Changing a minibinder against an alpha/beta hydrolase

The target was an alpha/beta hydrolase from Subtercola.

Target sequence: MLDYASTVTDELCSALERRTAEPFADASAYRVRENVLRPVLLLPGVFETWQALRHVGDEAVRLGHPVHIVPSLGRNVAPIDESAAVLARYLDDHDLSSVILVAHSKGGLVGKYLMTRFDDAGRVDGMIAINTPFSGSQWGDYLPIRSVRALAHDDLIVRYLGASAAVDDRIVSVYSTFDQNVRAGSRLAGARNVRLNVAGHARILRSKKLLRLLPEAFSWLPQRPR

Starting binder: SEEDERIGREFKKEFLFKADAFVNSVKKYDLSDEDKEELIAEFIFSFLDTSELAMDVHNETQPHIVTEVYKQMKQLLLGQ

Predicted structure:
């Protein structure tokens, strides 16, 4: 039973670290002082920290993007609208503009909420959403846990976002050929939709196919004046 | 099908085995009921992300197995 006991221990340690302190890796290397390319902001999914997106972050740095994280999101279990407000404050406090969001799963719902409701100042150029449950996650129907029910297809915020299409042409929706957590799919009408030949909800985040897509996907996002 | 039923049984067996191990690890800590519920959800999502069988289990079968594992974990951790 080579990896299973180790896997359970790792999950417990990770969960306890998230619950007892803000989980950090040193992210100081992410911030590039020169303004060569647009800043990238990493938005994790539910039960993830920014570290789930570390390979995306590393690639964005290699391409010359400043990369930002928002550690106060923690494991991203708070309501979508509250988390979006936290992001809006972060952008304002750091005086960021021309921001590209790169989001996994629930992070794309938070990012879309930010773009729709909290970006009157025009700080966000667009978003790359990866396996985002734009039509909800079936687990919201089966698990009576508040943070999971918030992702259900009939959740009021999920429904509000589904009815709000004004920002969708500034979203690139990237998704796996099979996603066990998003059976309804991640296709977003009005967005540019990219299906990658990778199976799995989170496995896509480490795939070379995703990393190779990033420069082109960034180029599809409009440059908004500020 | 017979193959679908076999995959479902193996998925459930792996899930319950790992769920029991996780529950025993979590019991060692003095956690609120809300924290225990969130850890159950986090375990379930992590298992679904890491299990090879999660990709193969029939769409109509998987939610029932997940619900059953959730209920068993809740009973063991919360006494409900």
């Amino acid at each position: 039973m080579l990896d299973y006991a180790s896997t359970v221990t790792d999950e417990l340690c990770s969960a306890l670290e998230r619950r007892t302190a803000e989980p950090f890796a040193d992210a100081s290397a992410y911030r590039v002082r020169e303004n060569v390319l647009r800043p990238v902001l990493l938005l994790p999914g539910v039960f993830e920290t920014w570290q789930a997106l570390r390979h995306v972050g590393d690639e964005a740095v290699r391409l010359g993007h400043p990369v930002h994280i928002v550690p106060s999101l923690g494991r991203n279990v708070a309501p979508i609208d509250e988390s979006a407000a936290v992001l809006a404050r972060y952008l304002d406090d750091h005086d960021l503009s021309s921001v590209i969001l790169v989001a996994h799963s629930k992070g794309g719902l938070v990012g879309k909420y930010l773009m729709t409701r909290f970006d009157d100042a025009g700080r966000v150029d667009g978003m790359i959403a990866i396996n985002t449950p734009f039509s909800g996650s079936q687990w919201g129907d089966y698990l009576p846990i508040r943070s999971v029910r918030a992702l259900a297809h009939d959740d009021l915020i999920v429904r509000y976002l589904g009815a709000s299409a004004a920002v969708d042409d500034r979203i690139v929706s990237v998704y796996s050929t099979f996603d066990q957590n998003v059976r309804a799919g991640s296709r977003l009408a009005g967005a540019r939709n990219v299906r990658l030949n990778v199976a799995g909800h989170a496995r896509i985040l480490r795939s070379k196919k995703l990393l190779r897509l990033l420069p082109e996907a960034f180029s599809w996002l409009p440059q908004r004046p500020r | 099908s017979e193959e679908d039923e076999r995959i479902g049984r193996e998925f459930k067996k792996e899930f319950l085995f790992k769920a029991d191990a996780f529950v025993n690890s979590v019991k060692k800590y003095d956690l609120s009921d809300e924290d225990k519920e969130e850890l159950i959800a986090e375990f379930i999502f992590s298992f679904l992300d890491t299990s090879e069988l999660a990709m193969d289990v029939h769409n109509e079968t998987q939610p029932h197995i997940v619900t059953e594992v959730y209920k068993q974990m809740k009973q063991l951790l919360l006494g409900q």

All structures and outcomes here are a model's predictions, plausible but untested by experiment.

The first mutant put aspartate in place of Glu38, threonine in place of Phe45 and leucine in place of Val66. The predicted effect was strongly negative. Phe45 had lain against the target's Val46, Phe47, Trp139 and Val148, whereas threonine only grazed Phe47 and Asn181, and the binder shifted. Asp38 lost the hydrogen bond to the target's Ser147, while Leu66 kept valine's partners. Emptying that hydrophobic patch was probably costly, though the changes were not tested separately.

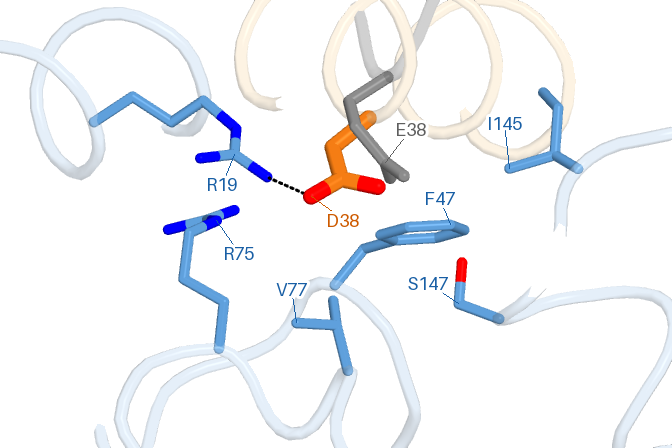
Aspartate in place of Glu38 near the target's Phe47 and Ser147, with the old side chain gray, the new one orange and target residues blue. Here and below, any dashes link polar atoms that lie close in one sampled model; the text counts only contacts that most of the models share.

With leucine in place of Phe45, proline in place of Leu48 and aspartate in place of Asn59, the predicted effect was negative. Leu45 reached the target's Phe47 and Trp139 but not Val46 or Val148. Pro48, a poor fit for a helix, lost Trp139 and the backbone hydrogen bond to Gln180. The shifted binder gained other bonds, including a salt bridge from Asp59 to the target's Arg183, but these apparently could not offset the thinner packing.

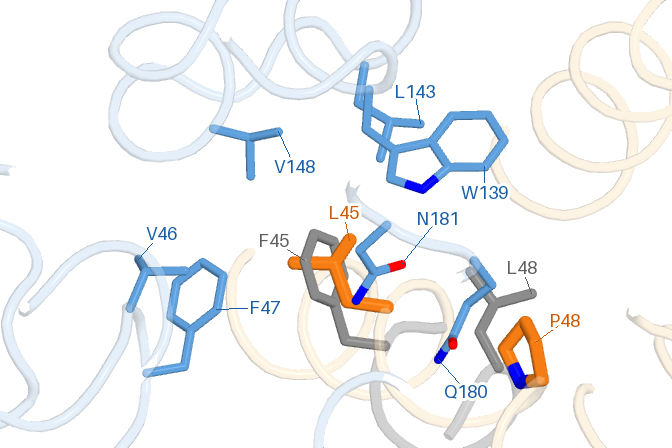
Leucine in place of Phe45 and proline in place of Leu48, with the target's Phe47, Trp139 and Gln180.

Glutamate in place of Phe17, glutamate in place of Met55 and methionine in place of Pro63 together had a strongly negative predicted effect. Position 17 had no steady contact either way. Met55 had covered the target's Phe178 and Gly200, but glutamate kept only Phe178, and a charge may sit poorly there. Met63 touched more of the target than proline had, yet the binder's neighbouring Gln62 and Val66 lost packing against Trp139 and Leu143, respectively.

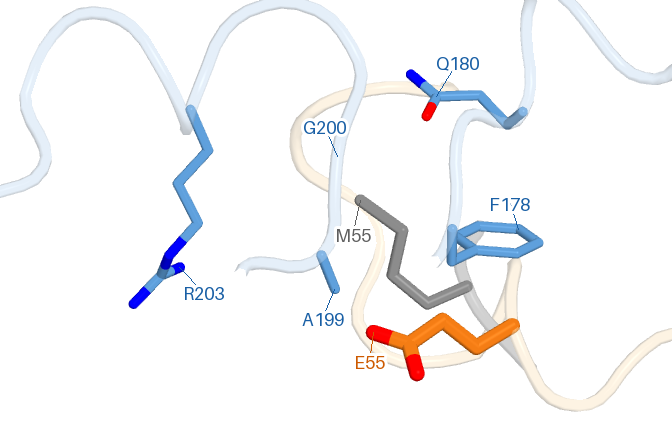
Glutamate in place of Met55, with the target's Phe178 and Gly200.

The next mutant carried threonine in place of Asp30, asparagine in place of Asp49 and tyrosine in place of Asn59. Its predicted effect was positive, and it became the baseline. Asn49 hydrogen-bonded to the target's Asn181 instead of Gln180, and Tyr59 made a backbone hydrogen bond with Arg183. The binder settled differently, bringing the loop after its first helix onto the target: Thr30 formed a backbone hydrogen bond with Glu17, while Tyr29 bonded to Asp10 and rested on Cys13. This wider footprint may explain the gain, although no single change can be credited.

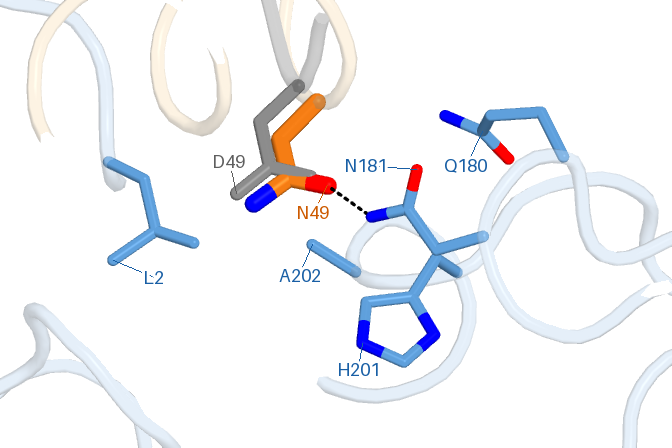
Asparagine in place of Asp49, with the target's Gln180, Asn181 and Ala202.

On this new baseline came lysine in place of Leu39, valine in place of Glu42 and tryptophan in place of Pro63. The predicted effect was sharply negative. Valine kept the target's Phe47 but could make neither glutamate's salt bridge to Arg75 nor its hydrogen bond to Tyr4. Lys39 gave up most of leucine's hydrophobic contact with the target's Leu12 and Leu16, and Trp63 found no new partners. The binder moved, and its Tyr29 lost several contacts.

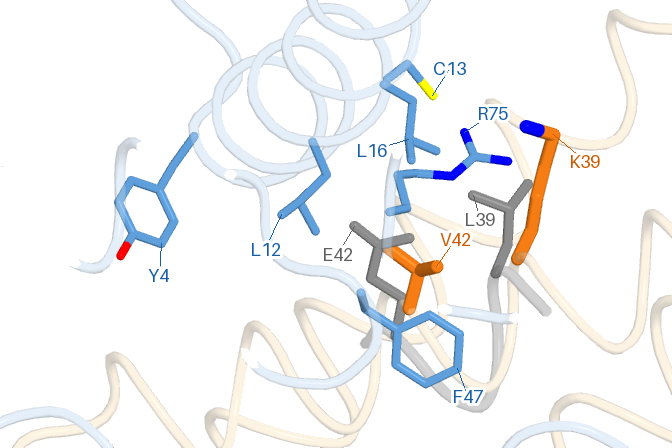
Valine in place of Glu42 and lysine in place of Leu39, with the target's Tyr4, Leu12, Leu16 and Arg75.

For phenylalanine in place of Leu31, glutamate in place of Asp35 and histidine in place of Tyr59, the predicted effect was neutral, so the baseline stood. Each largely preserved a role. Phe31 still covered the target's Leu16 and Glu17 and added Cys13, Glu35 kept the salt bridge to Arg19, and His59 lay against Arg183, though without the hydrogen bond. The binder's Tyr29 lost its bond to Asp10 at no evident net cost.

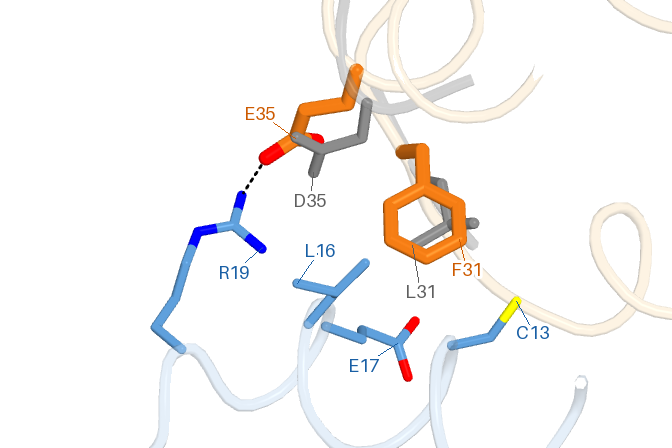
Phenylalanine in place of Leu31 and glutamate in place of Asp35, with the target's Cys13, Leu16, Glu17 and Arg19.

Another mutant combined phenylalanine in place of Val26, histidine in place of Glu42 and methionine in place of Glu52, with a negative predicted effect. Two salt bridges disappeared, from Glu42 to the target's Arg75 and from Glu52 to its Arg203. Phe26 gained packing on the target's Thr9 and Cys13, and His42 on Val8 and Leu12, but this seemed a poor exchange for the charge pairs.

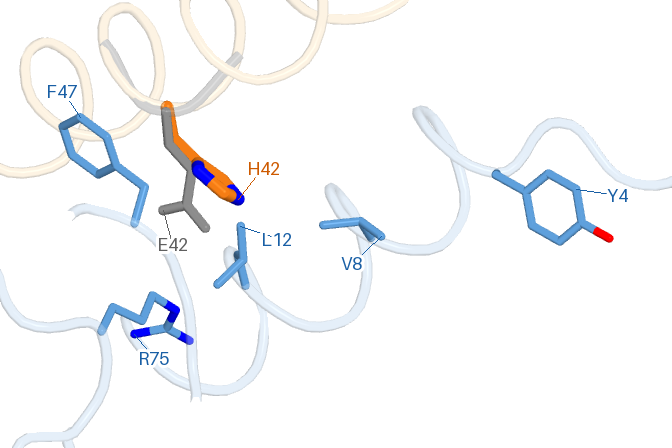
Histidine in place of Glu42, with the target's Val8, Leu12, Phe47 and Arg75.

Serine in place of Tyr29, aspartate in place of Thr30 and valine in place of Ala41 came next, and the predicted effect was strongly negative. Tyr29 had spanned the target's Asp10, Cys13, Ser14 and Glu17. Neither Ser29 nor Asp30 held any steady contact, and the binder's Leu31 also came away as the pose shifted. Val41 kept alanine's partners, the target's Phe47 and Ile145, so the detached loop was the most visible damage.

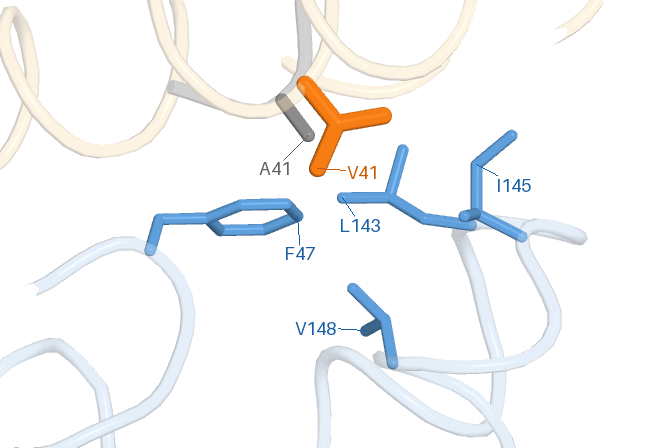
Valine in place of Ala41, with the target's Phe47 and Ile145.

The model also gave a large negative effect for tyrosine in place of Phe22, lysine in place of Leu31 and phenylalanine in place of Ile44. Lys31 left the target's Leu16 and Glu17, and the binder's Tyr29 lost much of its hold. In the altered pose, Tyr22 met the target's Leu16 instead of Thr9, while Phe44 stayed on Leu143. Since phenylalanine had been tolerated at 31, that position probably needs a hydrophobic side chain.

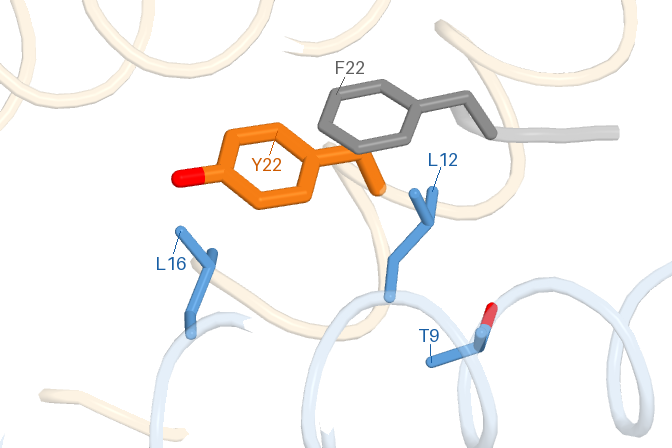
Tyrosine in place of Phe22, with the target's Thr9, Leu12 and Leu16.

Methionine in place of Glu37, methionine in place of Gln62 and isoleucine in place of Gln72 had a positive predicted effect, and all three were carried forward as the baseline. Met37 packed against the target's Ile145, which glutamate had only brushed. Met62 gave up a hydrogen bond to the target's Arg183 but stayed on Trp139, and position 72 had no steady contact before or after. The binder's Glu38 also gained a bond to the backbone of Ser147. Matching nonpolar side chains to nonpolar target residues plausibly helped.

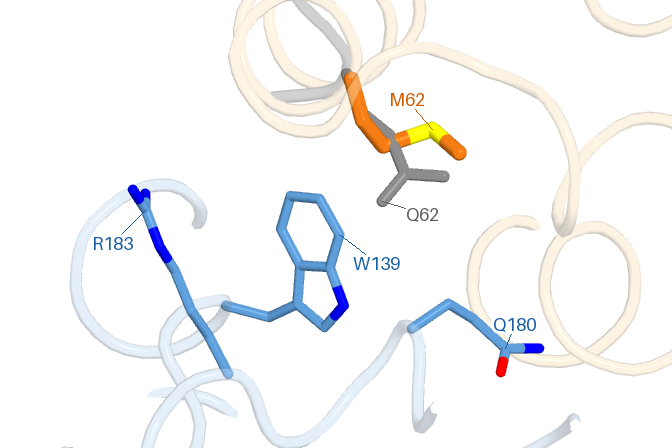
Methionine in place of Gln62, with the target's Trp139 and Arg183.

Against that baseline, leucine in place of Met37, leucine in place of Phe45 and tryptophan in place of Met55 produced a strongly negative predicted effect. Leu37 scarcely reached the target's Ile145, and Leu45 again missed Val46 and Val148. The bulky Trp55 kept the target's Phe178 and Ala199 but traded Gln180 and Gly200 for Arg203. The binder shifted, suggesting that shape mattered here as well as hydrophobicity.

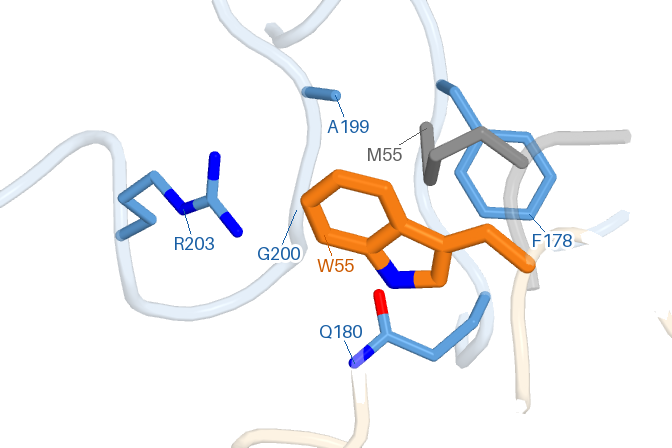
Tryptophan in place of Met55, with the target's Phe178, Ala199, Gly200 and Arg203.

The predicted effect of tyrosine in place of Phe22, aspartate in place of Thr30 and leucine in place of Met55 was negligible, and the baseline was kept. Tyr22 only skimmed the target's Val8, Asp30 lost the bond to Glu17, and Leu55 retained Phe178 and Ala199. The changes at 22 and 30 were therefore unlikely to have caused the earlier setbacks by themselves, and Thr30's bond looked dispensable.

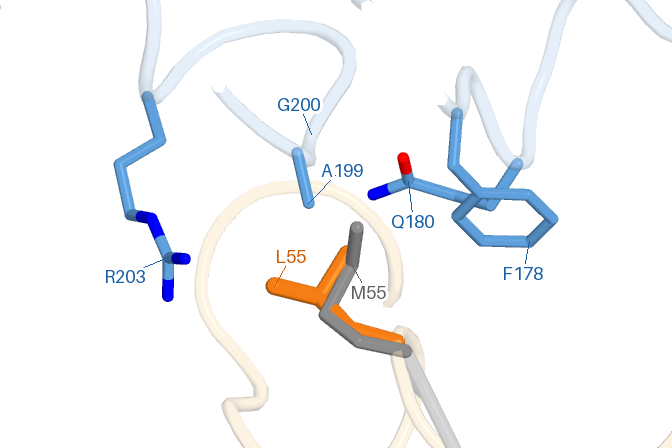
Leucine in place of Met55, with the target's Phe178 and Ala199.

With leucine in place of Phe15, valine in place of Ala41 and serine in place of Thr67, the predicted effect came out negative. Position 15 had no steady contact, and Ser67 rested on the target's Tyr142. Val41 added Leu143 to alanine's partners, but the binder moved, breaking Glu34's salt bridge to the target's Arg146 and Glu38's bond to the Ser147 backbone. The branched side chain may have been too large for this spot.

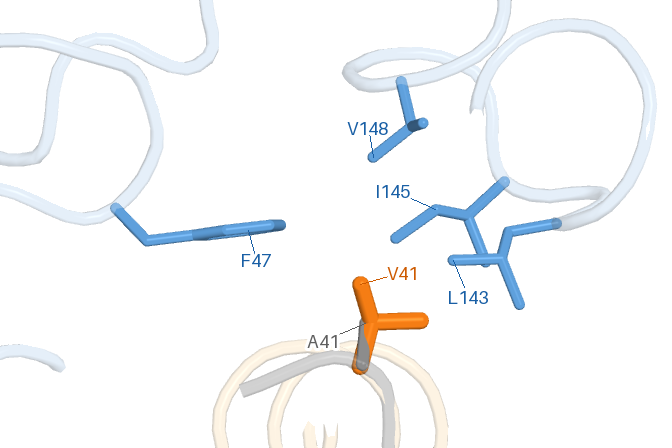
Valine in place of Ala41, with the target's Phe47, Leu143 and Ile145.

Leucine in place of Ile40, serine in place of Ala41 and valine in place of Ala54 gave a steeply negative predicted effect. Leu40 lost a light touch on the target's Ile145, and Val54 met Gln180. Ser41 stayed on the target's Phe47 and Ile145, where a hydroxyl is probably unwelcome, and the same bonds to Arg146 and Ser147 broke. These modest differences did not fully explain so large a drop.

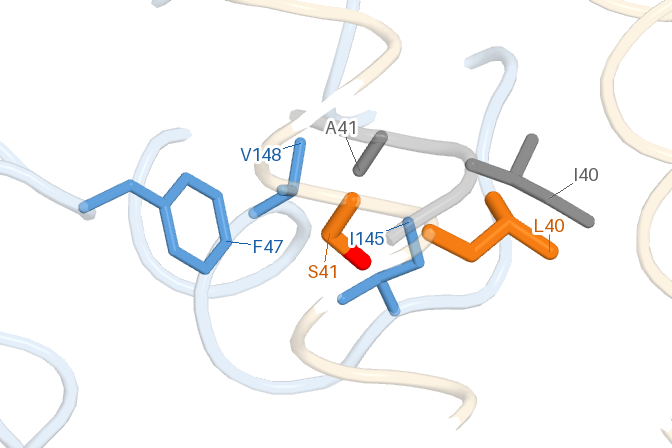
Serine in place of Ala41 and leucine in place of Ile40, with the target's Phe47 and Ile145.

A further mutant had glutamine in place of Glu42, phenylalanine in place of Met55 and histidine in place of Tyr70. The predicted effect was strongly negative. Gln42 preserved the packing on the target's Phe47 and Arg75 but, being uncharged, lost the salt bridge. Phe55 exchanged the target's Gln180 and Ala199 for Arg203, and the smaller His70 no longer reached Ile145. Any of the three could have contributed.

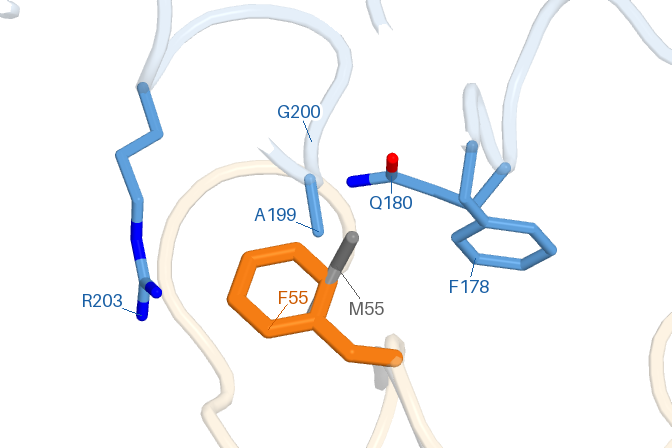
Phenylalanine in place of Met55, with the target's Phe178, Gly200 and Arg203.

Tyrosine in place of Phe22, phenylalanine in place of Tyr29 and isoleucine in place of Tyr70 were likewise predicted to have a large negative effect. Without a hydroxyl, Phe29 could not bond to the target's Asp10, and it left Cys13 and Ser14 for Leu16. Ile70 kept the target's Leu143 but lost Pro144 and Ile145. In the shifted pose, Tyr22 met Leu12 and the binder's Glu38 lost both bonds to Ser147. Since Tyr22 had been tolerated before, the two removed tyrosines were the likelier causes.

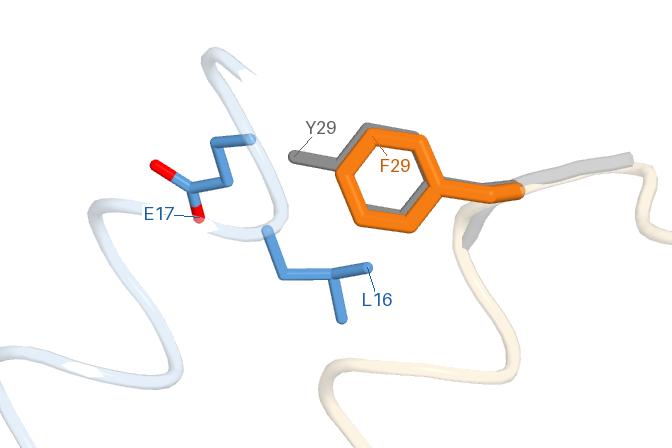
Phenylalanine in place of Tyr29, with the old binder laid onto the new pose, beside the target's Leu16 and Glu17.

For methionine in place of Glu42, glycine in place of Phe45 and aspartate in place of Tyr59, the predicted effect was heavily negative. Glycine made none of phenylalanine's contacts and may also have loosened the helix. Met42 lost the target's Arg75, touching Thr9 and Cys13 as the binder shifted. Asp59 again paired with the target's Arg183, and again this did not rescue a mutant lacking Phe45.

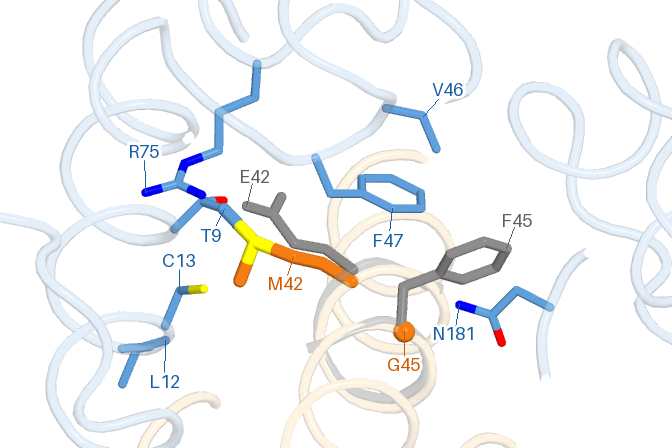
Methionine in place of Glu42 and glycine in place of Phe45, with the target's Val46, Phe47 and Arg75.

The best design overall differed from the start by Thr30, Met37, Asn49, Tyr59, Met62 and Ile72, and its interface was predicted with confidence.

Final binder: SEEDERIGREFKKEFLFKADAFVNSVKKYTLSDEDKMELIAEFIFSFLNTSELAMDVHYETMPHIVTEVYKIMKQLLLGQ

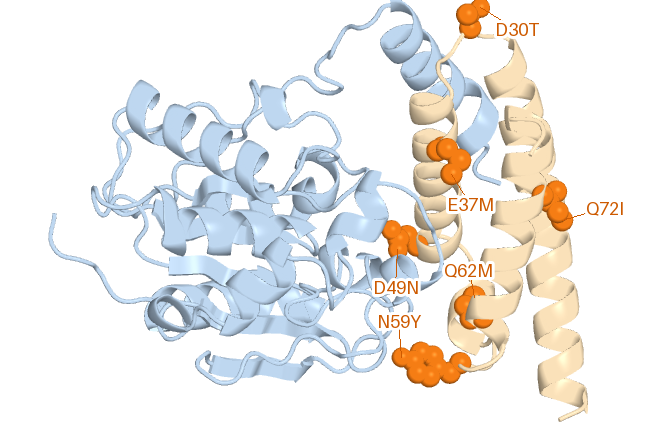
The final complex, with the target pale blue, the binder pale orange and side chains that differ from the start as orange spheres.

Although every change was tested alongside others, the predictions favor a consistent arrangement. At the centre, they favor phenylalanine at binder position 45 against the target's Val46, Phe47, Trp139 and Val148, a small nonpolar alanine at 41, and glutamate at 42 to pair with Arg75. Around this, they favor methionines at 37 and 62 on the target's Ile145 and Trp139, tyrosine at 70 across Leu143 to Ile145, and methionine or leucine at 55 on Phe178. Tyrosine at 29 and hydrophobic residues at 31 and 39 hold the target's stretch from Asp10 to Glu17, while the binder's Glu34, Glu38 and Asn49 supply polar links to Arg146, Ser147 and Asn181. Positions 22, 30 and 59 appear more forgiving.

The predictions argue against shrinking the binder's Phe45, removing the charge at 42, replacing Tyr29 or Tyr70, adding bulk or polarity at 41, and putting charged residues at 31, 39 or 55 or an aromatic ring at 55. New contacts elsewhere did not make up for those changes.